# Fitting a helical minibinder to MgrA

The site on the bacterial transcriptional regulator MgrA asks for two kinds of chemistry at once. Nonpolar side chains sit close to glutamates and polar amides along a helix and its neighbouring loop. A binder has to cover the former while supplying partners for the latter, since burying an unpaired polar group is costly.

Target sequence: MIDDEMKLAHQLCFSTYNVNKLFSKFYEKQLSQFGLTFSQYLVLLTLWEENPQTLLSIGKKLNLASNTLSPLLKRLEKAGWVQRNRDESDKRNLIITLTIKGLNEQEAVHEAIAKCISSQFDVDEYMKAKSIMDNLEETLKTITKDDSNETI

Starting binder, a 90-residue minibinder: SSEALRARFLQLRNGFKQALKYIENMPEEDVEAVKEILARRLASLRQAAADAGLEGRYERAFERFERALARAENRDELRRAVEDFIRDLQ

Predicted complex (target, then binder):
Amino acid sequence: MIDDEMKLAHQLCFSTYNVNKLFSKFYEKQLSQFGLTFSQYLVLLTLWEENPQTLLSIGKKLNLASNTLSPLLKRLEKAGWVQRNRDESDKRNLIITLTIKGLNEQEAVHEAIAKCISSQFDVDEYMKAKSIMDNLEETLKTITKDDSNETI
Amino acid sequence: SSEALRARFLQLRNGFKQALKYIENMPEEDVEAVKEILARRLASLRQAAADAGLEGRYERAFERFERALARAENRDELRRAVEDFIRDLQ
Repeated sequence: MIDDEMKLAHQLCFSTYNVNKLFSKFYEKQLSQFGLTFSQYLVLLTLWEENPQTLLSIGKKLNLASNTLSPLLKRLEKAGWVQRNRDESDKRNLIITLTIKGLNEQEAVHEAIAKCISSQFDVDEYMKAKSIMDNLEETLKTITKDDSNETI
Repeated sequence: SSEALRARFLQLRNGFKQALKYIENMPEEDVEAVKEILARRLASLRQAAADAGLEGRYERAFERFERALARAENRDELRRAVEDFIRDLQ
């Protein structure tokens, strides 16, 4: 017998499922002016924090397999945001480097996102939500002990 | 909120660390374009400092960087200017 706490509307897993879908839509509305998808934005976030990086390093940070990440990087390169170069020590390995466009557009992208968030949300509550989600993520990582980082 | 304003300042400050990593590996022909980017970032950082109530704390650092940026003619001079600025912002 399923009681009220087992209803779909009361399940935390369903709430996180919905929030994830809605965040993607929210971000892509702002990112479209730059020609970026949400996944491409996440790649750029890693590069704005550390440049250059290998494809494998980016994949580890984003929990993405190389076969998922490689098409994203190719599109970013075609759009002029990054360059992909072979590693001199292992030509099968790719080094990803921001272009001057990638460096130049960082502030405009961050400003558009920050302005949108600050105009649509209570920023203090947004930051609290981030903290709660970080704690939940850490708990779930511990419980599942999944080293692949390729799972959703 | 004042937490949000200080977070914006720190985000912009970190952008200079990213610019330094670009400069370390860039060709010399990028120097003038990067100087323009950094001048724009300095203006943004100055405004964020004012918004967060920090402008007095960093104004000498901003002035020193502005002069060093204007004088830089090559990658090594630009790299040093940014390194000194990052140190001044700590």

Every structure and effect on binding here comes from prediction, so each is presumably a reasonable guess, and none is a measurement.

On the starting binder's helix 1, Arg8 forms a salt bridge with target Glu111, Leu12 lies against Glu107, Gln18 against Trp48, and Tyr22 across Thr99, Ile100 and Leu103. From helix 2, Ala33 and Ile37 also meet target Ile100, while Arg40, Arg41 and Ser44 hydrogen-bond along the target helix. Each trial makes substitutions in the incumbent, the best binder so far, and is compared with it.

## Helix 2 and the surface around target Ile100

Trial 1 puts glutamine in place of Ala4 and threonine in place of Ser44. Predicted affinity is similar to the incumbent's. Binder Ser44 hydrogen-bonds to target Glu107, whereas threonine only grazes it, and Gln4, previously out of contact, brushes target Val123. The serine's bond appears dispensable here. The starting design remains the incumbent.

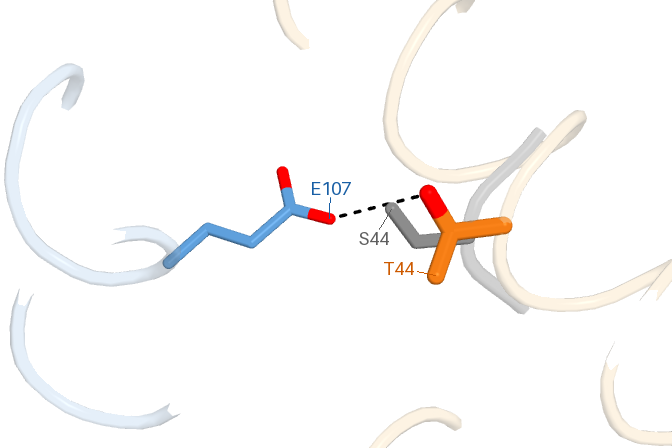
Threonine in place of Ser44 beside target Glu107, with the old side chain gray, the new one orange and target residues blue. In every panel, a dashed line is a polar contact in that particular model; the text goes by what most predictions agree on, which may be fewer bonds.

Trial 2 puts serine in place of Pro27, leucine in place of Ile37, threonine in place of Asn74 and leucine in place of Ile86. This renders the binder far less potent in the prediction, with no dependable placement on the target. Of these positions, only 37 has steady contacts, with target Ile100, Leu103 and Asn104. Leucine's different branching may fit poorly, though the other substitutions could disturb the fold.

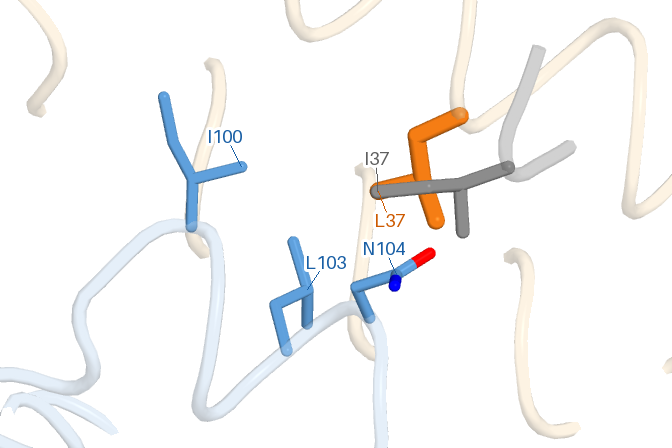
Leucine in place of Ile37, with target Ile100, Leu103 and Asn104.

Trial 3 puts asparagine in place of Lys21 and glutamine in place of Tyr22. Predicted affinity falls sharply, and the binder's position becomes uncertain. The lysine only skims target Glu49 and Asn51, but the tyrosine covers the nonpolar patch and hydrogen-bonds to the backbone of target Ile100. Losing the ring is the likelier cause.

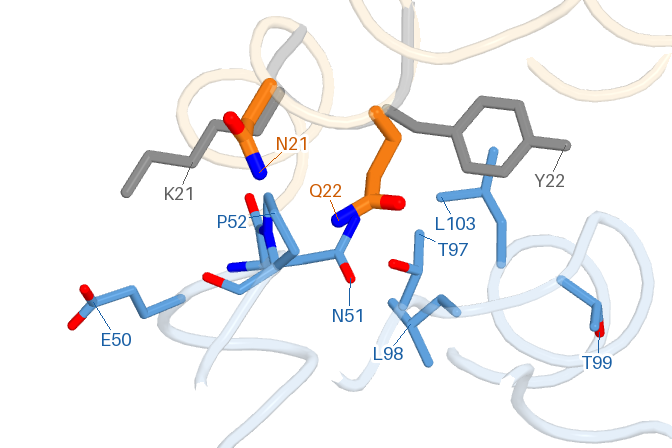
Glutamine in place of Tyr22 and asparagine in place of Lys21, laid onto the earlier pose, with target residues including Asn51, Thr99 and Leu103.

Trial 4 puts glutamate in place of Ala33 and isoleucine in place of Val82. Modelling suggests much poorer binding, without a credible complex. Binder Ala33 rests on target Ile100, where a larger, charged side chain would plausibly be unwelcome. Val82, on helix 4, has no lasting target contact, although a structural effect there remains possible.

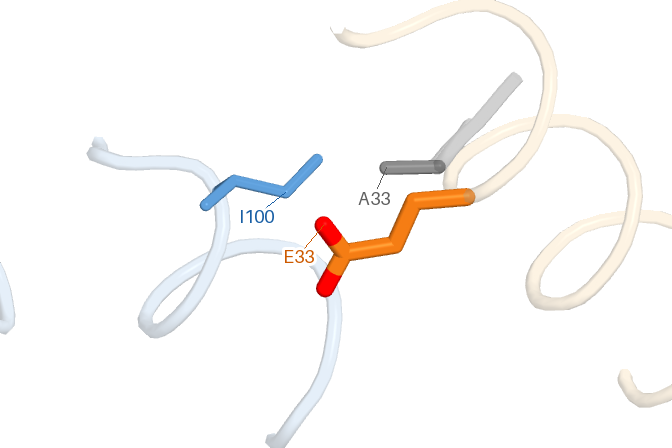
Glutamate in place of Ala33, with target Ile100.

## The target helix from Leu103 to Glu107

Trial 5 puts phenylalanine in place of Leu12 and glutamine in place of Arg41. Computed affinity is far lower, and no reliable pose emerges. The leucine lies against target Glu107. The arginine leans on target Leu103 and hydrogen-bonds to its backbone and to Gln106. Glutamine is shorter and neutral and may not manage all this, but the two substitutions are not separated.

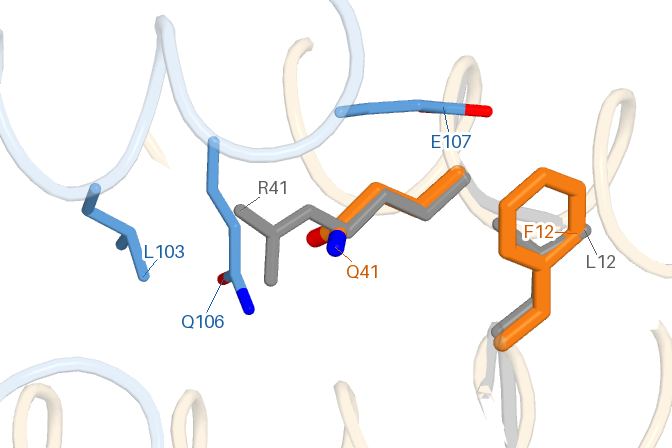
Glutamine in place of Arg41 and phenylalanine in place of Leu12, laid onto the earlier pose, with target Leu103, Gln106 and Glu107.

Trial 6 puts methionine in place of Tyr22 and histidine in place of Arg40. The pair renders the binder much less potent in the model, which cannot place it with confidence. Methionine is nonpolar but lacks tyrosine's flat ring and hydroxyl. Histidine may be too short to reproduce the arginine's hydrogen bonds to the side chain and backbone of target Asn104. Either loss could account for the result.

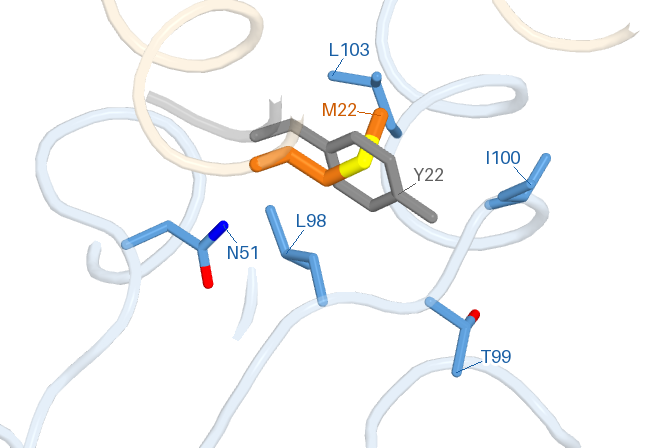
Methionine in place of Tyr22, with target Asn51, Leu98, Thr99, Ile100 and Leu103.

Trial 7 puts glycine in place of Ala33 and leucine in place of Arg41. Expected affinity drops steeply, and the docking is unresolved. Glycine removes the methyl group touching target Ile100 and tends to loosen helices. Leucine might still meet target Leu103, but its side chain cannot hydrogen-bond.

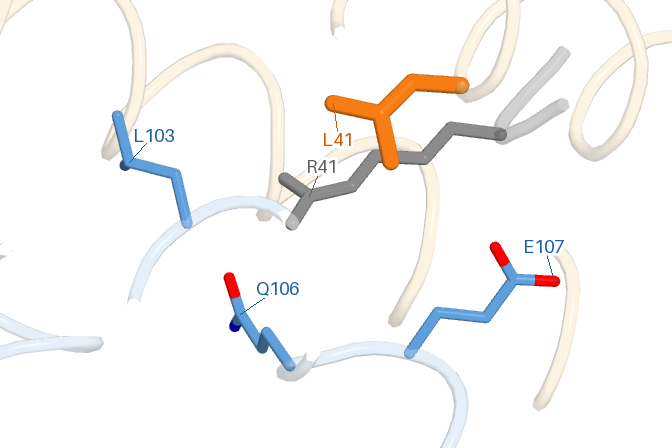
Leucine in place of Arg41, with target Leu103, Gln106 and Glu107.

Trial 8 puts leucine in place of Ala4, phenylalanine in place of Leu12, alanine in place of Val34 and histidine in place of Arg41. The prediction suggests far poorer binding, with no settled arrangement. Binder Ala4 has no steady contact, Val34 only grazes target Ile100 and Leu103, and Leu12 rests on Glu107. Arg41 has the most to lose, and histidine offers neither its reach nor its dependable charge.

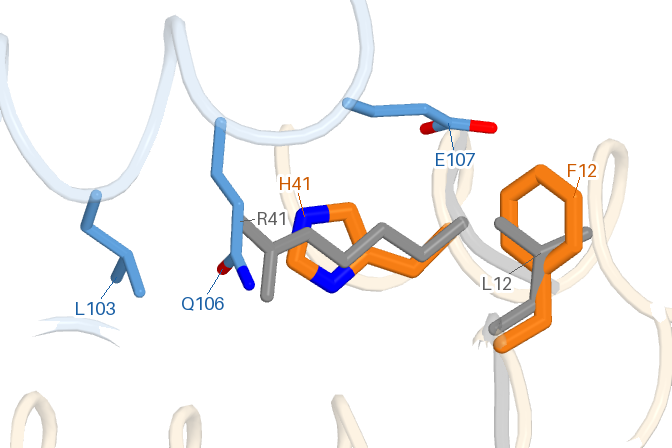
Histidine in place of Arg41 and phenylalanine in place of Leu12, laid onto the earlier pose, with target Leu103, Gln106 and Glu107.

Trial 9 puts valine in place of Ala4, phenylalanine in place of Leu12, arginine in place of Ala33 and leucine in place of Arg41. Modelled affinity is much lower, and the pose is again unreliable. Position 41 loses its hydrogen-bond donors, while a long, charged side chain replaces the methyl against target Ile100. Both are plausible liabilities, and the effects of Val4 and Phe12 cannot be read separately.

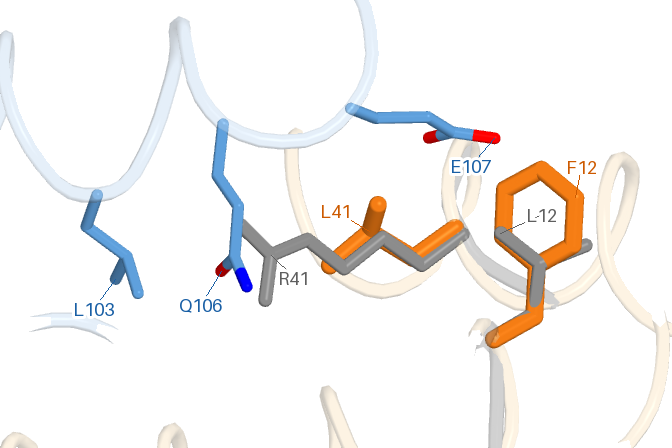
Leucine in place of Arg41 and phenylalanine in place of Leu12, laid onto the earlier pose, with target Leu103, Gln106 and Glu107.

Trial 10 puts tyrosine in place of Gln18 and histidine in place of Arg41. These are predicted to render the binder far less potent, leaving its placement in doubt. The glutamine lies against target Trp48, where a bulky ring may not fit, and the arginine's bonds to target Leu103 and Gln106 are again at risk.

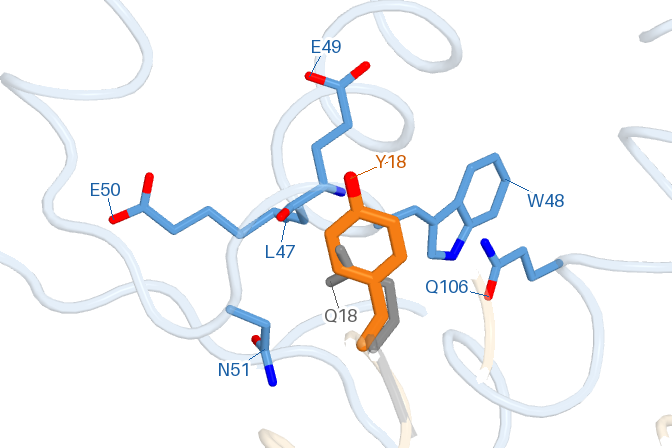
Tyrosine in place of Gln18, laid onto the earlier pose, with target residues including Trp48, Asn51 and Gln106.

Trial 11 puts serine in place of Gln18 and tyrosine in place of Arg41. Computed affinity falls a long way, with no convincing complex. Serine offers target Trp48 less surface, and a rigid tyrosine is unlikely to mimic arginine's spread of donors. Every replacement of binder Arg41 has fared badly, which points to that residue, though it never changes alone. The starting design is still the incumbent.

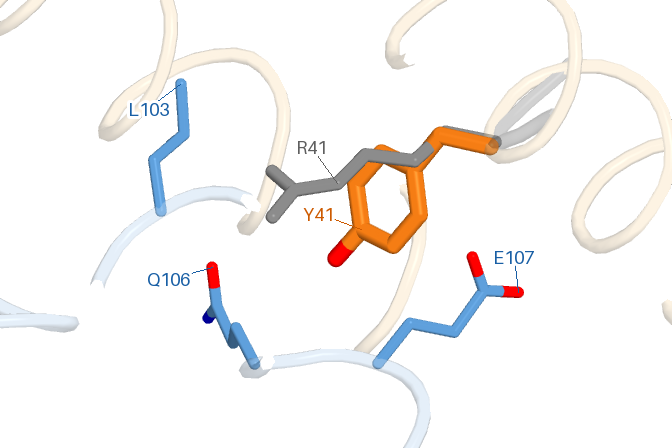
Tyrosine in place of Arg41, laid onto the earlier pose, with target Leu103, Gln106 and Glu107.

## The acidic face at target Glu107 and Glu111

Trial 12 puts phenylalanine in place of Leu12 and asparagine in place of Ser44. Modelling suggests much better binding. The leucine meets target Glu107, while the broader ring also reaches Glu111, presumably covering the glutamates' aliphatic stems. Asparagine keeps the hydrogen bond to Glu107, and binder Gln18 gains contact with target Gln106.

Neither substitution can take sole credit, but Phe12 is evidently tolerated, which shifts suspicion in trials 5, 8 and 9 toward its companions. This variant becomes the incumbent.

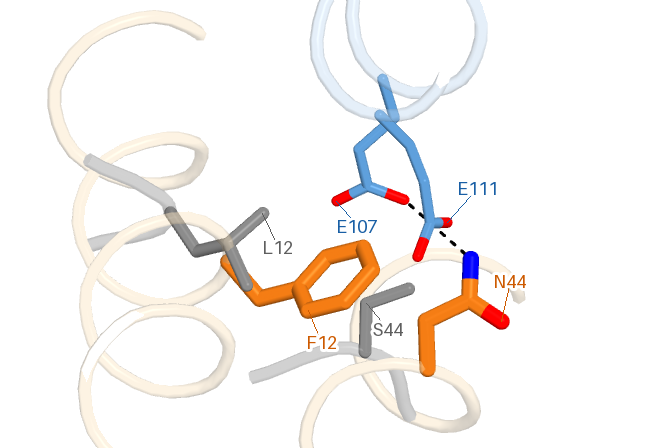
Phenylalanine in place of Leu12 and asparagine in place of Ser44, with target Glu107 and Glu111.

Trial 13 puts arginine in place of Gln11 and leucine in place of Phe12. Predicted affinity is higher. The glutamine only skims target His110, Glu111 and Ala114, whereas arginine forms a salt bridge with Glu111 and rests on Ala114. Leucine now touches both glutamates, as the ring does. The new charge pair probably explains the gain, although binder Arg41 loses a salt bridge that it makes with target Glu107 in the trial 12 design. Both substitutions carry forward.

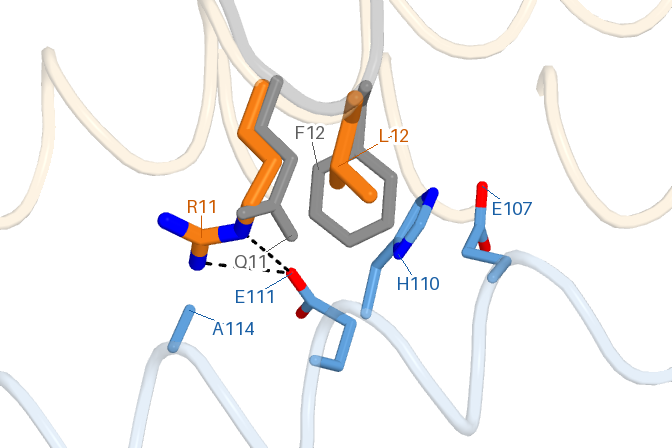
Arginine in place of Gln11 and leucine in place of Phe12, with target Glu107, His110, Glu111 and Ala114.

## Across the site, from the Asn51 loop to the glutamates

Trial 14 puts alanine in place of Tyr22 and glutamine in place of Ile37. This renders the binder far less potent in the model and changes its pose. The tyrosine spans target Leu98, Thr99, Ile100 and Leu103. Alanine keeps only Thr99 and Ile100, and its backbone bonds to target Gln83. Binder Gln37 touches target Ile100 and Lys101 and hydrogen-bonds to Asn104, but gives up isoleucine's contact with Leu103. The new polar bonds apparently cannot repay the lost nonpolar cover, and the incumbent stays.

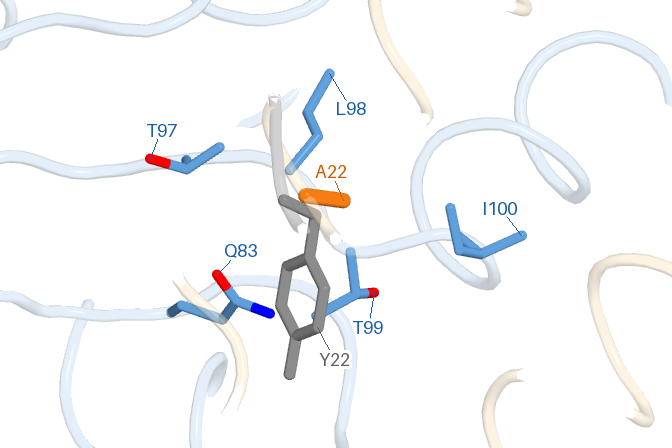
Alanine in place of Tyr22, with the old binder laid onto the new pose and target Gln83, Thr97, Leu98, Thr99 and Ile100.

Trial 15 puts phenylalanine in place of Leu12, threonine in place of Gln18, glutamine in place of Lys21 and histidine in place of Asn25. Expected affinity rises. Threonine retains the glutamine's contacts with target Trp48 and Gln106, trading a hydrogen bond to His110 for one to the Trp48 backbone. Binder Gln21 bonds to the backbone of target Asn51, which the lysine only brushes. His25 rests on target Pro52 as the asparagine does, and Phe12 keeps both glutamate contacts.

Elsewhere, binder Arg41 regains its salt bridge with target Glu107, and binder Val34 loses contact with Leu103. The new backbone bonds may drive the improvement, though no substitution is isolated. All four pass into the new incumbent.

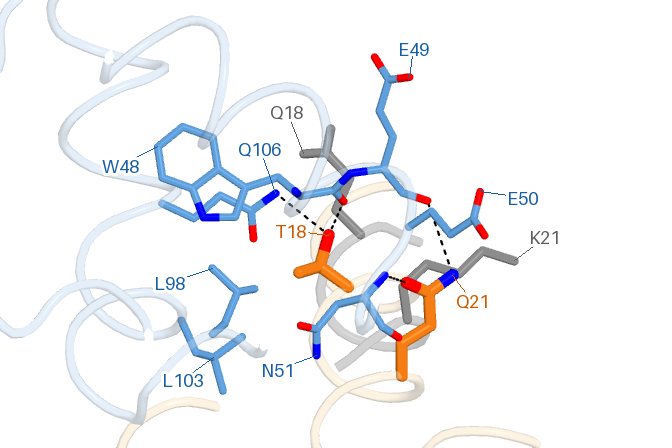
Threonine in place of Gln18 and glutamine in place of Lys21, with target residues including Trp48, Asn51 and Gln106.

Trial 16 puts tryptophan in place of Phe12 and arginine in place of Asn44. The computation suggests much poorer binding. Tryptophan keeps both glutamate contacts and adds a hydrogen bond to target Glu111, but binder Arg8 no longer lies against that residue. Arg44, despite its complementary charge, hardly reaches target Glu107, and the asparagine's bond is lost. Crowding by the larger side chains is a possible cause. Neither is kept.

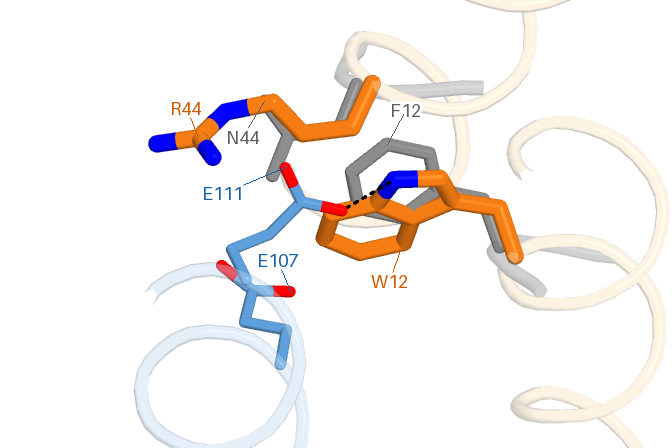
Tryptophan in place of Phe12 and arginine in place of Asn44, with target Glu107 and Glu111.

Trial 17 puts leucine in place of Arg11 and proline in place of Tyr22. Predicted affinity is far lower, with no trustworthy pose. Leucine cannot form the arginine's salt bridge with target Glu111. Proline removes the ring over target Ile100 and Leu103 and may also kink helix 1. Both are discarded.

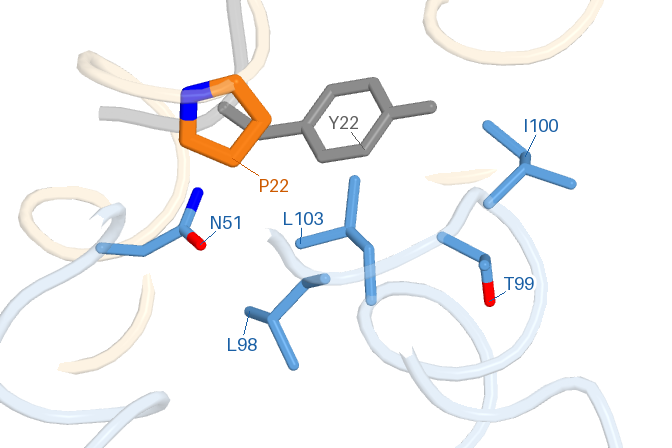
Proline in place of Tyr22, laid onto the earlier pose, with target Asn51, Leu98, Thr99, Ile100 and Leu103.

## The interface as a whole

The best design comes from trial 15. It differs from the start at Arg11, Phe12, Thr18, Gln21, His25 and Asn44, and is predicted to bind far better, with a confidently modelled interface.

Final binder: SSEALRARFLRFRNGFKTALQYIEHMPEEDVEAVKEILARRLANLRQAAADAGLEGRYERAFERFERALARAENRDELRRAVEDFIRDLQ

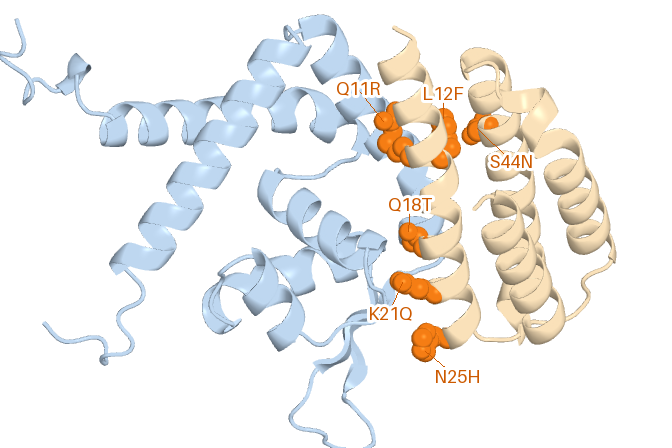
The final complex, with the target pale blue, the binder pale orange and side chains that differ from the start as orange spheres.

The predictions favor a nonpolar centre over target Ile100 and Leu103, built from tyrosine at binder position 22, a small alanine at 33 and isoleucine at 37. Beside it, they favor arginine at 40 for target Asn104, and especially at 41, which links the Leu103 backbone, Gln106 and Glu107.

On the acidic face, the preferred binder has arginines at 8 and 11 for target Glu111, phenylalanine or leucine at 12, and a compact hydrogen-bond donor such as asparagine at 44. Toward the loop, it has neutral polar residues at 18 and 21 that reach the backbone of target Trp48 and Asn51, with histidine at 25 against Pro52.

Since substitutions always come in groups, the cautions are inferences. The predictions argue against replacing binder Tyr22 or Arg41, putting charge or glycine at 33, making 37 polar, or pairing tryptophan at 12 with arginine at 44.